# Reshaping a nanobody against a bacterial nucleotidyltransferase

The starting design is a nanobody that sits against a largely helical patch of a bacterial nucleotidyltransferase.

Target sequence: MRRDARAYLWDIQQAADAIMRFLDGFDPTTFAENELVYSAVERKFEIIGEALGQLAKVDPDLALRVPDMRDIIAFRNVLIHGYAGIEHRRVWDIAQSALPGLRTVVAELLGDLGR

Starting nanobody: QVQLVESGGGLVQTGGSLRLSCAASGRTFSIKKMGWFRQAPGKEREFVSSISVIFMLPFYANSVKGRFTISRDNAKNTVYLQMNSLKAEDTAVYYCAAWVNNVFDIDLVSTVDYWGQGTQVTVSS

This is the structural model for those sequences.
């Protein structure tokens, strides 16, 4: 249980950090015009949502401490099953608004689990 | 402070439709999520639907899924509840809700920070 939860939290952290690196130097307009970058960012959000969904299965109380948990899991489903796709500006806005809080809490939870 | 004002309630026949609106004013920048609860006479207030400000993703109670649609106009800080295929069981006072401190991302009455005054929806045969 704890080892599985640490692994999922680690996956979330790595994916969130990668998004921050991918977005460096972009603005909402240049991001939306760059298929390579927005595809990479969307894939990382899918990874975050999957790992968080798995965390919720193995440790639901811990998963609930992750901010926007339900929204992030549902966002993965939109990205995977999006018939018409998603506006890339919305992906940008979600990254700017949700990632800082997510990264902070995940780091805290990993620290707690490590000691 | 946040103020919520509902409108759009009324009397409608079974199978009919209504659209509720809830306009938020005051310190609206702090709102993370808005939604709707309802309370039938003699019943506890129950969750109907919510939508997050950032993700714009809707959530629904099972009893209304497929019949009700929540949406938000971010520019006006207004949420809408389109209610279709209305049933007698949908008769209730509908309350707009706003969350500013939804740390656990849970749609319970106890987690709501601001309520509207309510609007009556009555579904008759």
């Amino acid at each position: 249980m704890r080892r599985d939860a640490r692994a999922y939290l680690w996956d979330i952290q790595q994916a969130a950090d990668a998004i921050m690196r991918f977005l460096d130097g972009f603005d909402p307009t240049t991001f939306a015009e760059n298929e390579l970058v927005y595809s990479a960012v969307e894939r990382k959000f899918e990874i975050i949502g999957e790992a968080l969904g798995q965390l919720a299965k193995v440790d639901p109380d811990l998963a609930l401490r992750v901010p926007d948990m339900r929204d992030i899991i549902a966002f993965r489903n939109v990205l995977i099953h999006g018939y018409a796709g998603i506006e890339h500006r919305r992906v940008w806005d979600i990254a700017q608004s949700a990632l800082p809080g997510l990264r902070t809490v995940v780091a805290e939870l990993l620290g707690d689990l490590g000691r | 402070q946040v103020q919520l004002v509902e409108s759009g309630g009324g009397l409608v026949q079974t199978g009919g439709s209504l659209r509720l609106s809830c306009a938020a004013s005051g310190r609206t920048f702090s709102i993370k999520k808005m939604g709707w609860f309802r309370q039938a006479p003699g019943k506890e207030r129950e969750f109907v639907s919510s939508i997050s400000v950032i993700f714009m993703l809707p959530f629904y109670a099972n009893s209304v899924k497929g019949r009700f649609t929540i949406s938000r106009d971010n520019a006006k800080n207004t949420v809408y509840l389109q209610m279709n295929s209305l049933k007698a069981e949908d008769t209730a006072v509908y309350y707009c809700a706003a969350w500013v401190n939804n740390v656990f991302d849970i749609d319970l009455v106890s987690t709501v920070d601001y309520w509207g005054q309510g609007t009556q929806v009555t579904v008759s045969s």

Residues are numbered sequentially along each chain, not by an antibody scheme. The binder's CDR2 loop lays I54, F55, L57 and F59 across target residues that include D71, A74, F75 and I94. From CDR3, D105 and D107 form salt bridges with the target's R70, which also lies near K33 of CDR1. Every structure and binding outcome here comes from computation, with nothing measured.

Each round tries one or more swaps in the working design, the best binder so far.

## Round 1: F55D

F55D makes the nanobody far less likely to bind, by the model. The phenylalanine rests against the target's D68, D71, I72, F75, I94 and A98, whereas the aspartate variant cannot be placed reliably. A short acid probably fills this pocket poorly and repels its two aspartates.

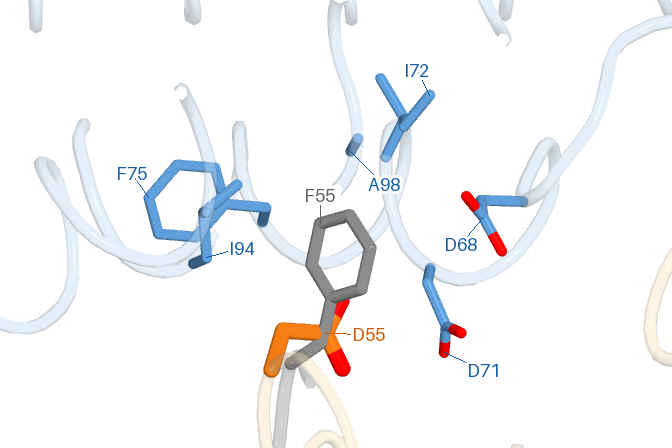
F55D laid onto the earlier pose, with the old side chain gray, the new one orange and target residues, including I72, F75 and I94, blue. Only one of the repeated predictions is pictured each time, with dashes for its possible hydrogen bonds; some don't hold up in repeat predictions, and the text doesn't count them.

## Round 2: L57H

With L57H, the predicted chance of binding is about the same, so leucine stays. Leucine touches the target's D71, A74 and F75, while histidine keeps only A74, and the binder's D105 gains a backbone hydrogen bond to target R70. Some of leucine's packing seems dispensable.

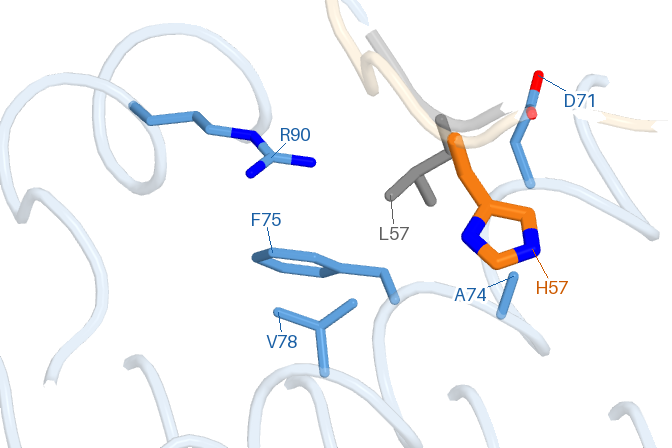
L57H beside target D71, A74 and F75.

## Round 3: L57R

The model rates L57R much less likely to bind. Leucine's packing gives way to no dependable pose, perhaps because a long, charged side chain suits the nonpolar surface of target A74 and F75 badly.

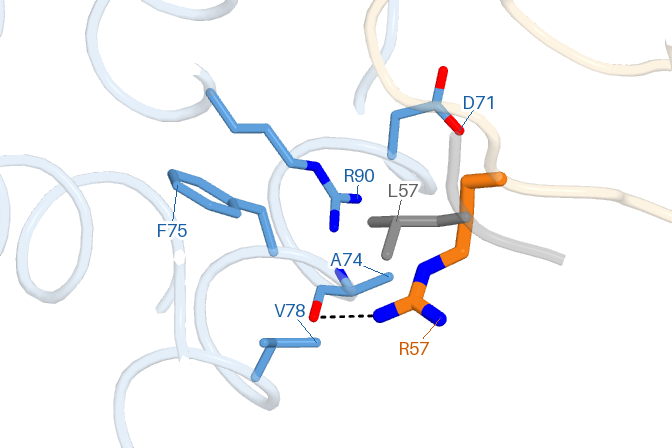
L57R with target A74, F75 and R90.

## Round 4: D107W

After D107W, binding is predicted to be far less likely. Aspartate pairs with the target's R70, but the variant has no trustworthy placement. The lost charge, the bulky indole ring or both could be responsible.

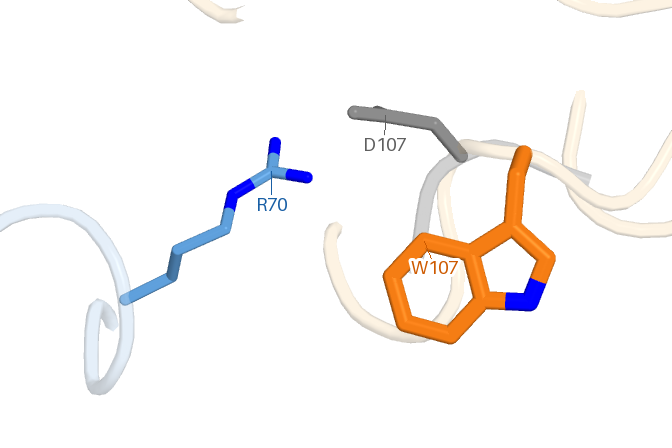
D107W laid onto the earlier pose near target R70.

## Round 5: S52N

S52N is more likely to bind, by the model, and enters the working design. Serine in this CDR2 position only grazes the target's D71. Asparagine packs against it and forms a hydrogen bond, so the amide's extra reach plausibly explains the gain.

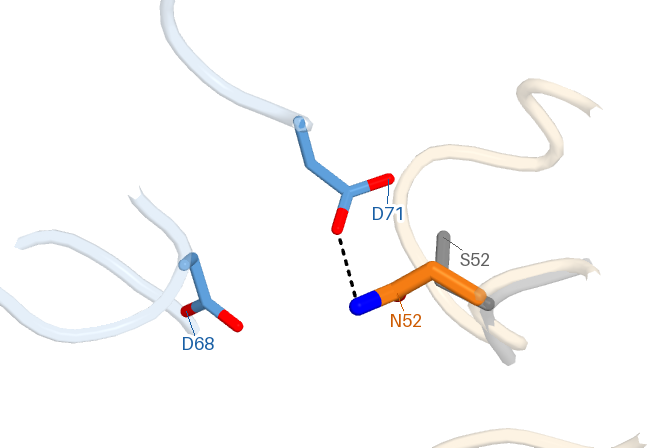
S52N beside target D68 and D71.

## Round 6: F59I

F59I sharply lowers the modelled likelihood of binding. Phenylalanine lies against the target's R70 and D71, and with isoleucine no convincing complex emerges. A branched side chain may be a poor substitute for a flat ring beside arginine.

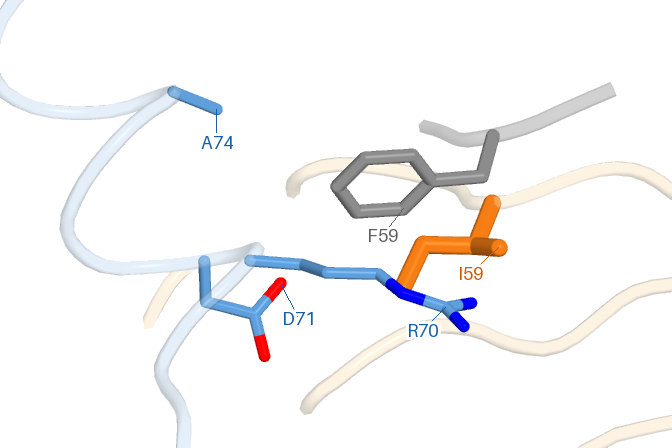
F59I with target R70, D71 and A74.

## Round 7: N52K

N52K leaves the design much less likely to bind in the model. Asparagine hydrogen bonds to target D71, and although lysine could in principle pair with that acid, the variant finds no reliable pose. Fit probably matters more here than opposite charge.

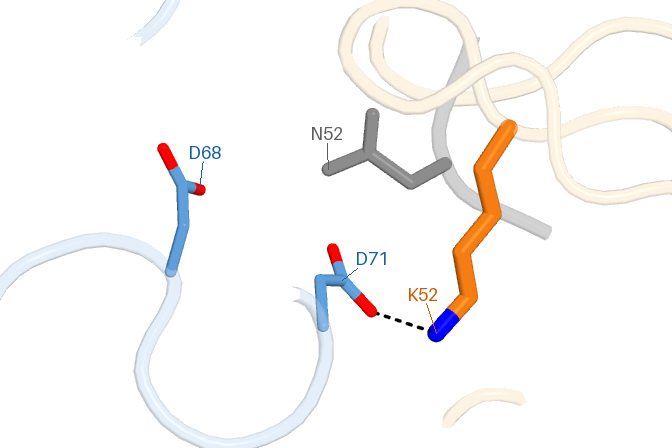
N52K near target D68 and D71.

## Round 8: F59Y

By the model, F59Y is less likely to bind. Tyrosine keeps the ring's contacts with target R70 and D71 and adds a hydrogen bond to D71, which the binder's L57 now touches too. These added contacts do not explain the decline, and phenylalanine stays.

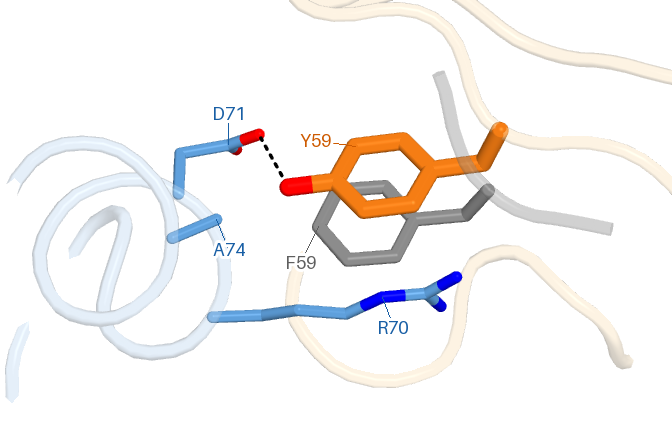
F59Y beside target R70, D71 and A74.

## Round 9: K33R

Binding becomes more likely with K33R, the model predicts, and the swap is kept. Lysine sits near the like charge of target R70, whereas arginine forms a salt bridge with target D71. The same positive charge thus appears better placed. In CDR3, N102 also gains contact with the target's P67, and I106 with its R70.

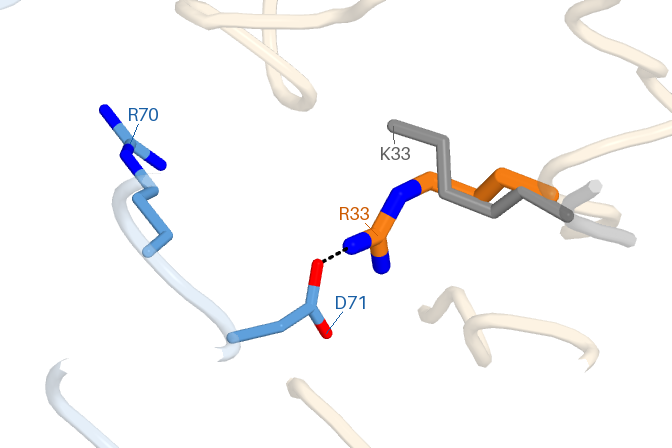
K33R with target R70 and D71.

## Round 10: F55D

Tried on the updated working design, F55D is again far less likely to bind, by the model. The ring's contacts around target I72, F75 and I94 give way to an uncertain pose. The new polar contacts apparently cannot make up for losing this hydrophobic packing.

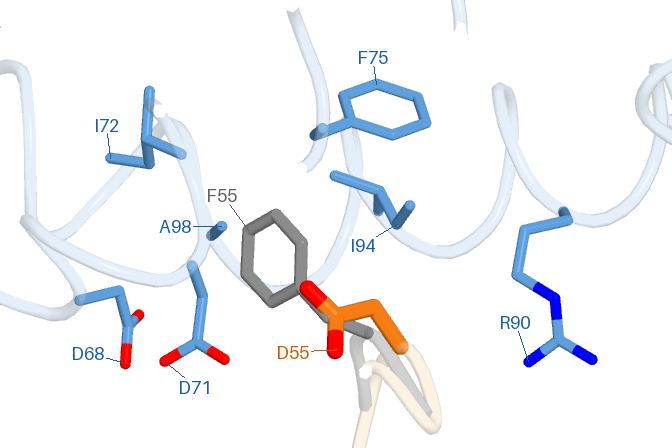
F55D laid onto the earlier pose among target D68, D71, I72, F75 and I94.

## Round 11: F59L

F59L makes predicted binding much less likely. Where phenylalanine covers target R70 and D71, leucine merely brushes R70. The binder's N52 loses a hydrogen bond to target D68, its N102 leaves P67, and its R33 comes near the like charge of R70. New hydrogen bonds to target R90 and L64 do not compensate. As with isoleucine, hydrophobicity alone seems insufficient.

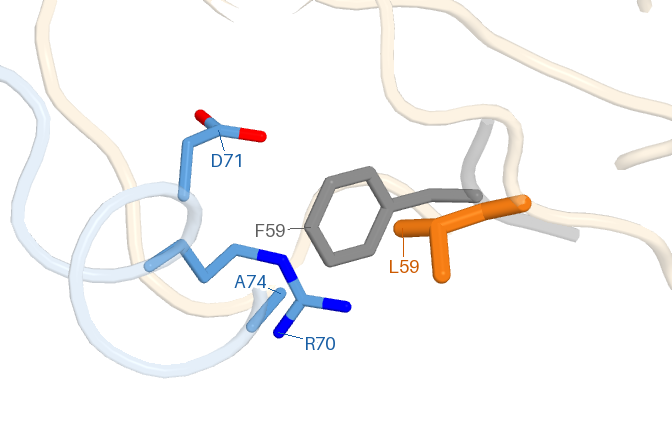
F59L near target R70, D71 and A74.

## Round 12: F104P

The model finds F104P more likely to bind, and proline is carried forward. In CDR3, phenylalanine touches target L64 and R65 and makes a backbone hydrogen bond to R70, while proline retains only L64. Contacts do not account for the gain, though proline may stiffen the loop in a useful shape.

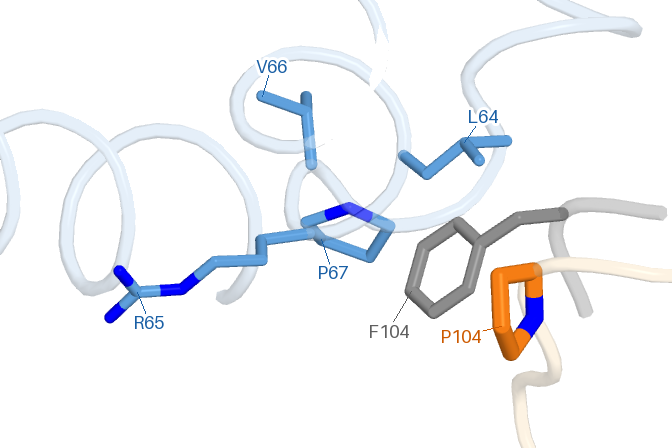
F104P alongside target L64, R65, V66 and P67.

## Round 13: I54L/L108D/V109P

Together, I54L/L108D/V109P leave the modelled chance of binding essentially unchanged and are not kept. Leucine at 54 preserves isoleucine's contacts with target I94 and S97, adding D93 and a backbone hydrogen bond to R90. Binder positions 108 and 109 make no lasting target contact before or after. The individual effects cannot be separated.

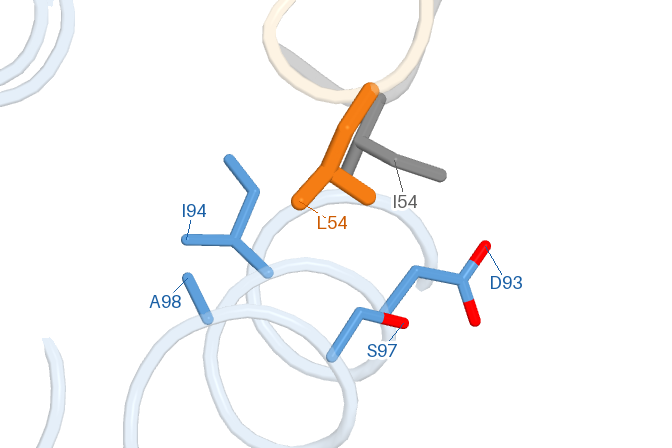
I54L with target D93, I94, S97 and A98.

## Round 14: F55L

F55L is far less likely to bind, according to the model. Phenylalanine spans the pocket lined by target I72, F75 and I94, but the leucine variant has no reliable placement. Since leucine is also hydrophobic, the ring's size and shape probably matter.

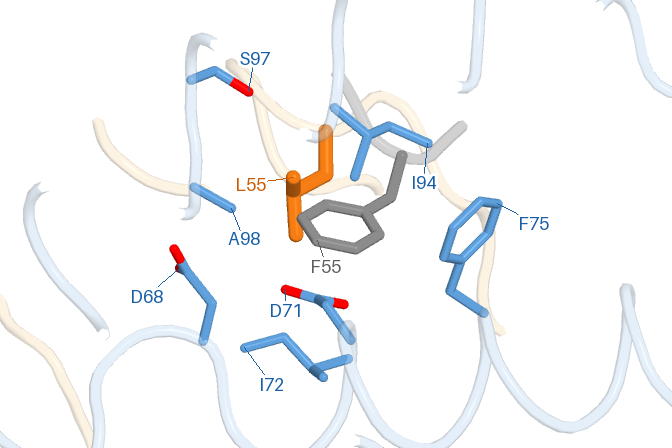
F55L among target I72, F75, I94 and A98.

## Round 15: N102S

N102S is predicted to be about as likely to bind as the working design, which keeps asparagine. Packing against target P67 dwindles to a glancing touch on P67 and D68, and the binder's D107 loses its salt bridge to target R70. Neither contact looks essential, which suggests that bulk contributes to the D107W result.

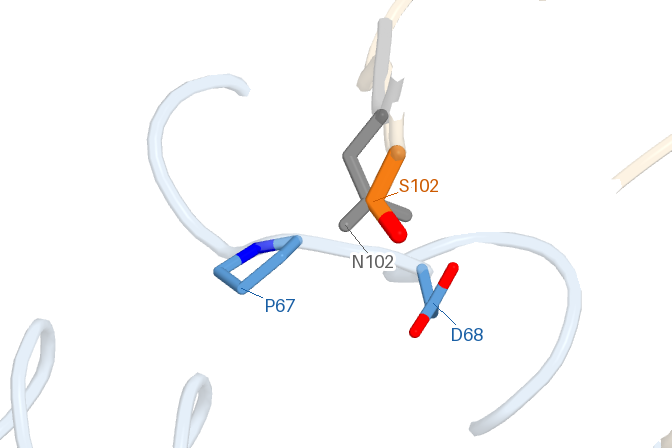
N102S beside target P67 and D68.

## Round 16: I54L/F55Y/I106F

The combination I54L/F55Y/I106F is more likely to bind, by the model, and becomes the working design. Leucine at 54 keeps target I94 and S97, adding A98 and a backbone hydrogen bond to R90. Tyrosine at 55 holds all of phenylalanine's contacts except A98. Phenylalanine at 106 lies against target R70, as isoleucine does, and the binder's P104 gains a backbone hydrogen bond to that arginine. A ring may suit R70 well, but no single swap can take the credit.

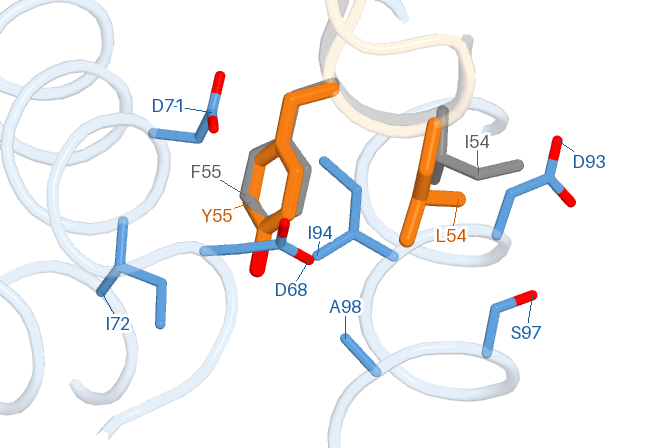
F55Y and I54L with target D68, D71, I72, I94, S97 and A98.

## Round 17: L57T

L57T makes little difference to the predicted likelihood of binding, so leucine remains. Threonine keeps the contacts with target A74 and F75 and adds a hydrogen bond to D71. Elsewhere, the binder's F59 gains contact with A74 while its D107 loses the salt bridge. As with histidine, a modest polar side chain seems tolerated.

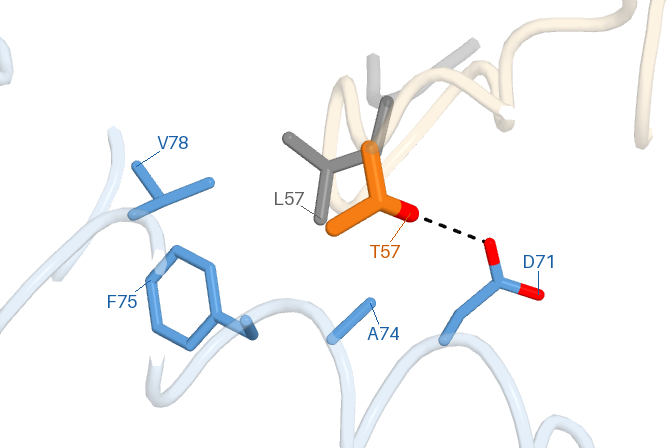
L57T near target D71, A74, F75 and V78.

## Round 18: L57R

In this background too, the model judges L57R much less likely to bind. Leucine's seat on target A74 and F75 gives way to no credible pose. Given the tolerance for histidine and threonine, length or charge is a likelier cause than polarity alone.

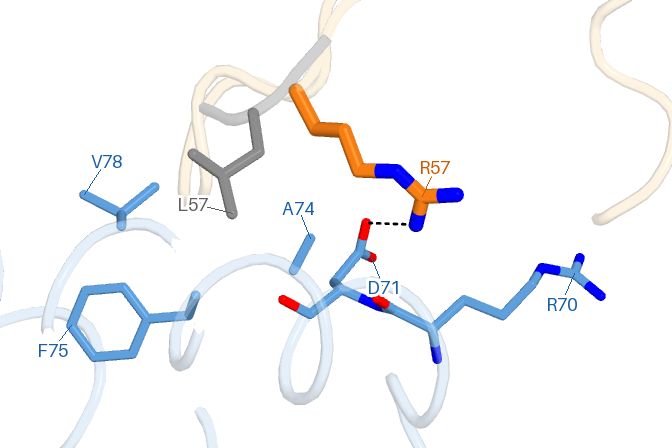
L57R with target R70, D71, A74 and F75.

## Round 19: F106E

With F106E, the design is less likely to bind in the model, and phenylalanine stays. The ring rests on target R70, but glutamate scarcely reaches it, and the binder's P104 loses its backbone hydrogen bond there. An opposite charge that forms no salt bridge seems a poor trade for packing.

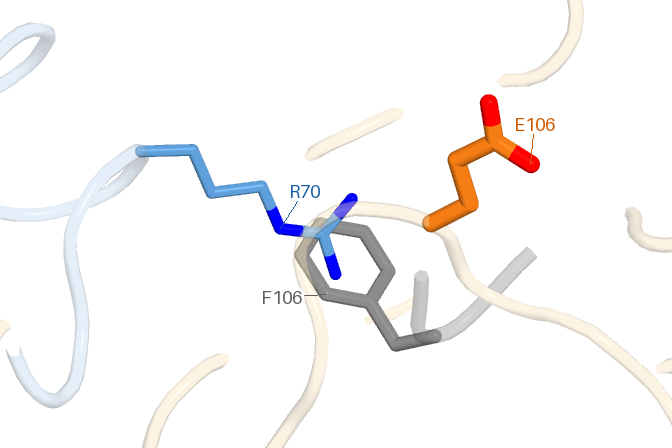
F106E near target R70, with the old binder laid onto the new pose.

## The final design

The best design overall is that of round 16, carrying K33R/S52N/I54L/F55Y/F104P/I106F. By the model, it is far more likely to bind than the start, and its interface is predicted with confidence.

Final nanobody: QVQLVESGGGLVQTGGSLRLSCAASGRTFSIKRMGWFRQAPGKEREFVSSINVLYMLPFYANSVKGRFTISRDNAKNTVYLQMNSLKAEDTAVYYCAAWVNNVPDFDLVSTVDYWGQGTQVTVSS

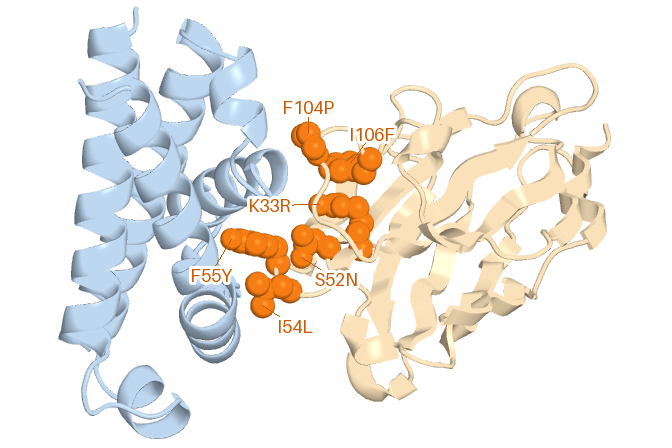
The final complex, with the target pale blue, the binder pale orange and side chains that differ from the start as orange spheres.

## What this target wants from a binder

The predictions favor an aromatic ring at binder position 55, set against the target's I72, F75 and I94, and phenylalanine at 59, across its R70 and D71. Aliphatic side chains at 54 and 57 extend the packing, although 57 also accepts histidine or threonine.

Around the target's acids, they favor well-placed polar partners: arginine at 33 for a salt bridge to D71, and asparagine at 52 for hydrogen bonds to D68 and D71. In CDR3, the preferred arrangement has proline at 104 on target L64, with a hydrophobic side chain at 106 and aspartate at 107 meeting target R70.

The swaps to avoid, by the model, are aspartate or leucine at 55, aliphatic residues at 59 (and, less severely, tyrosine), lysine at 52, arginine at 57, glutamate at 106 and tryptophan at 107. On this surface, an opposite charge or an extra hydrogen bond appears to help only when the side chain also fits.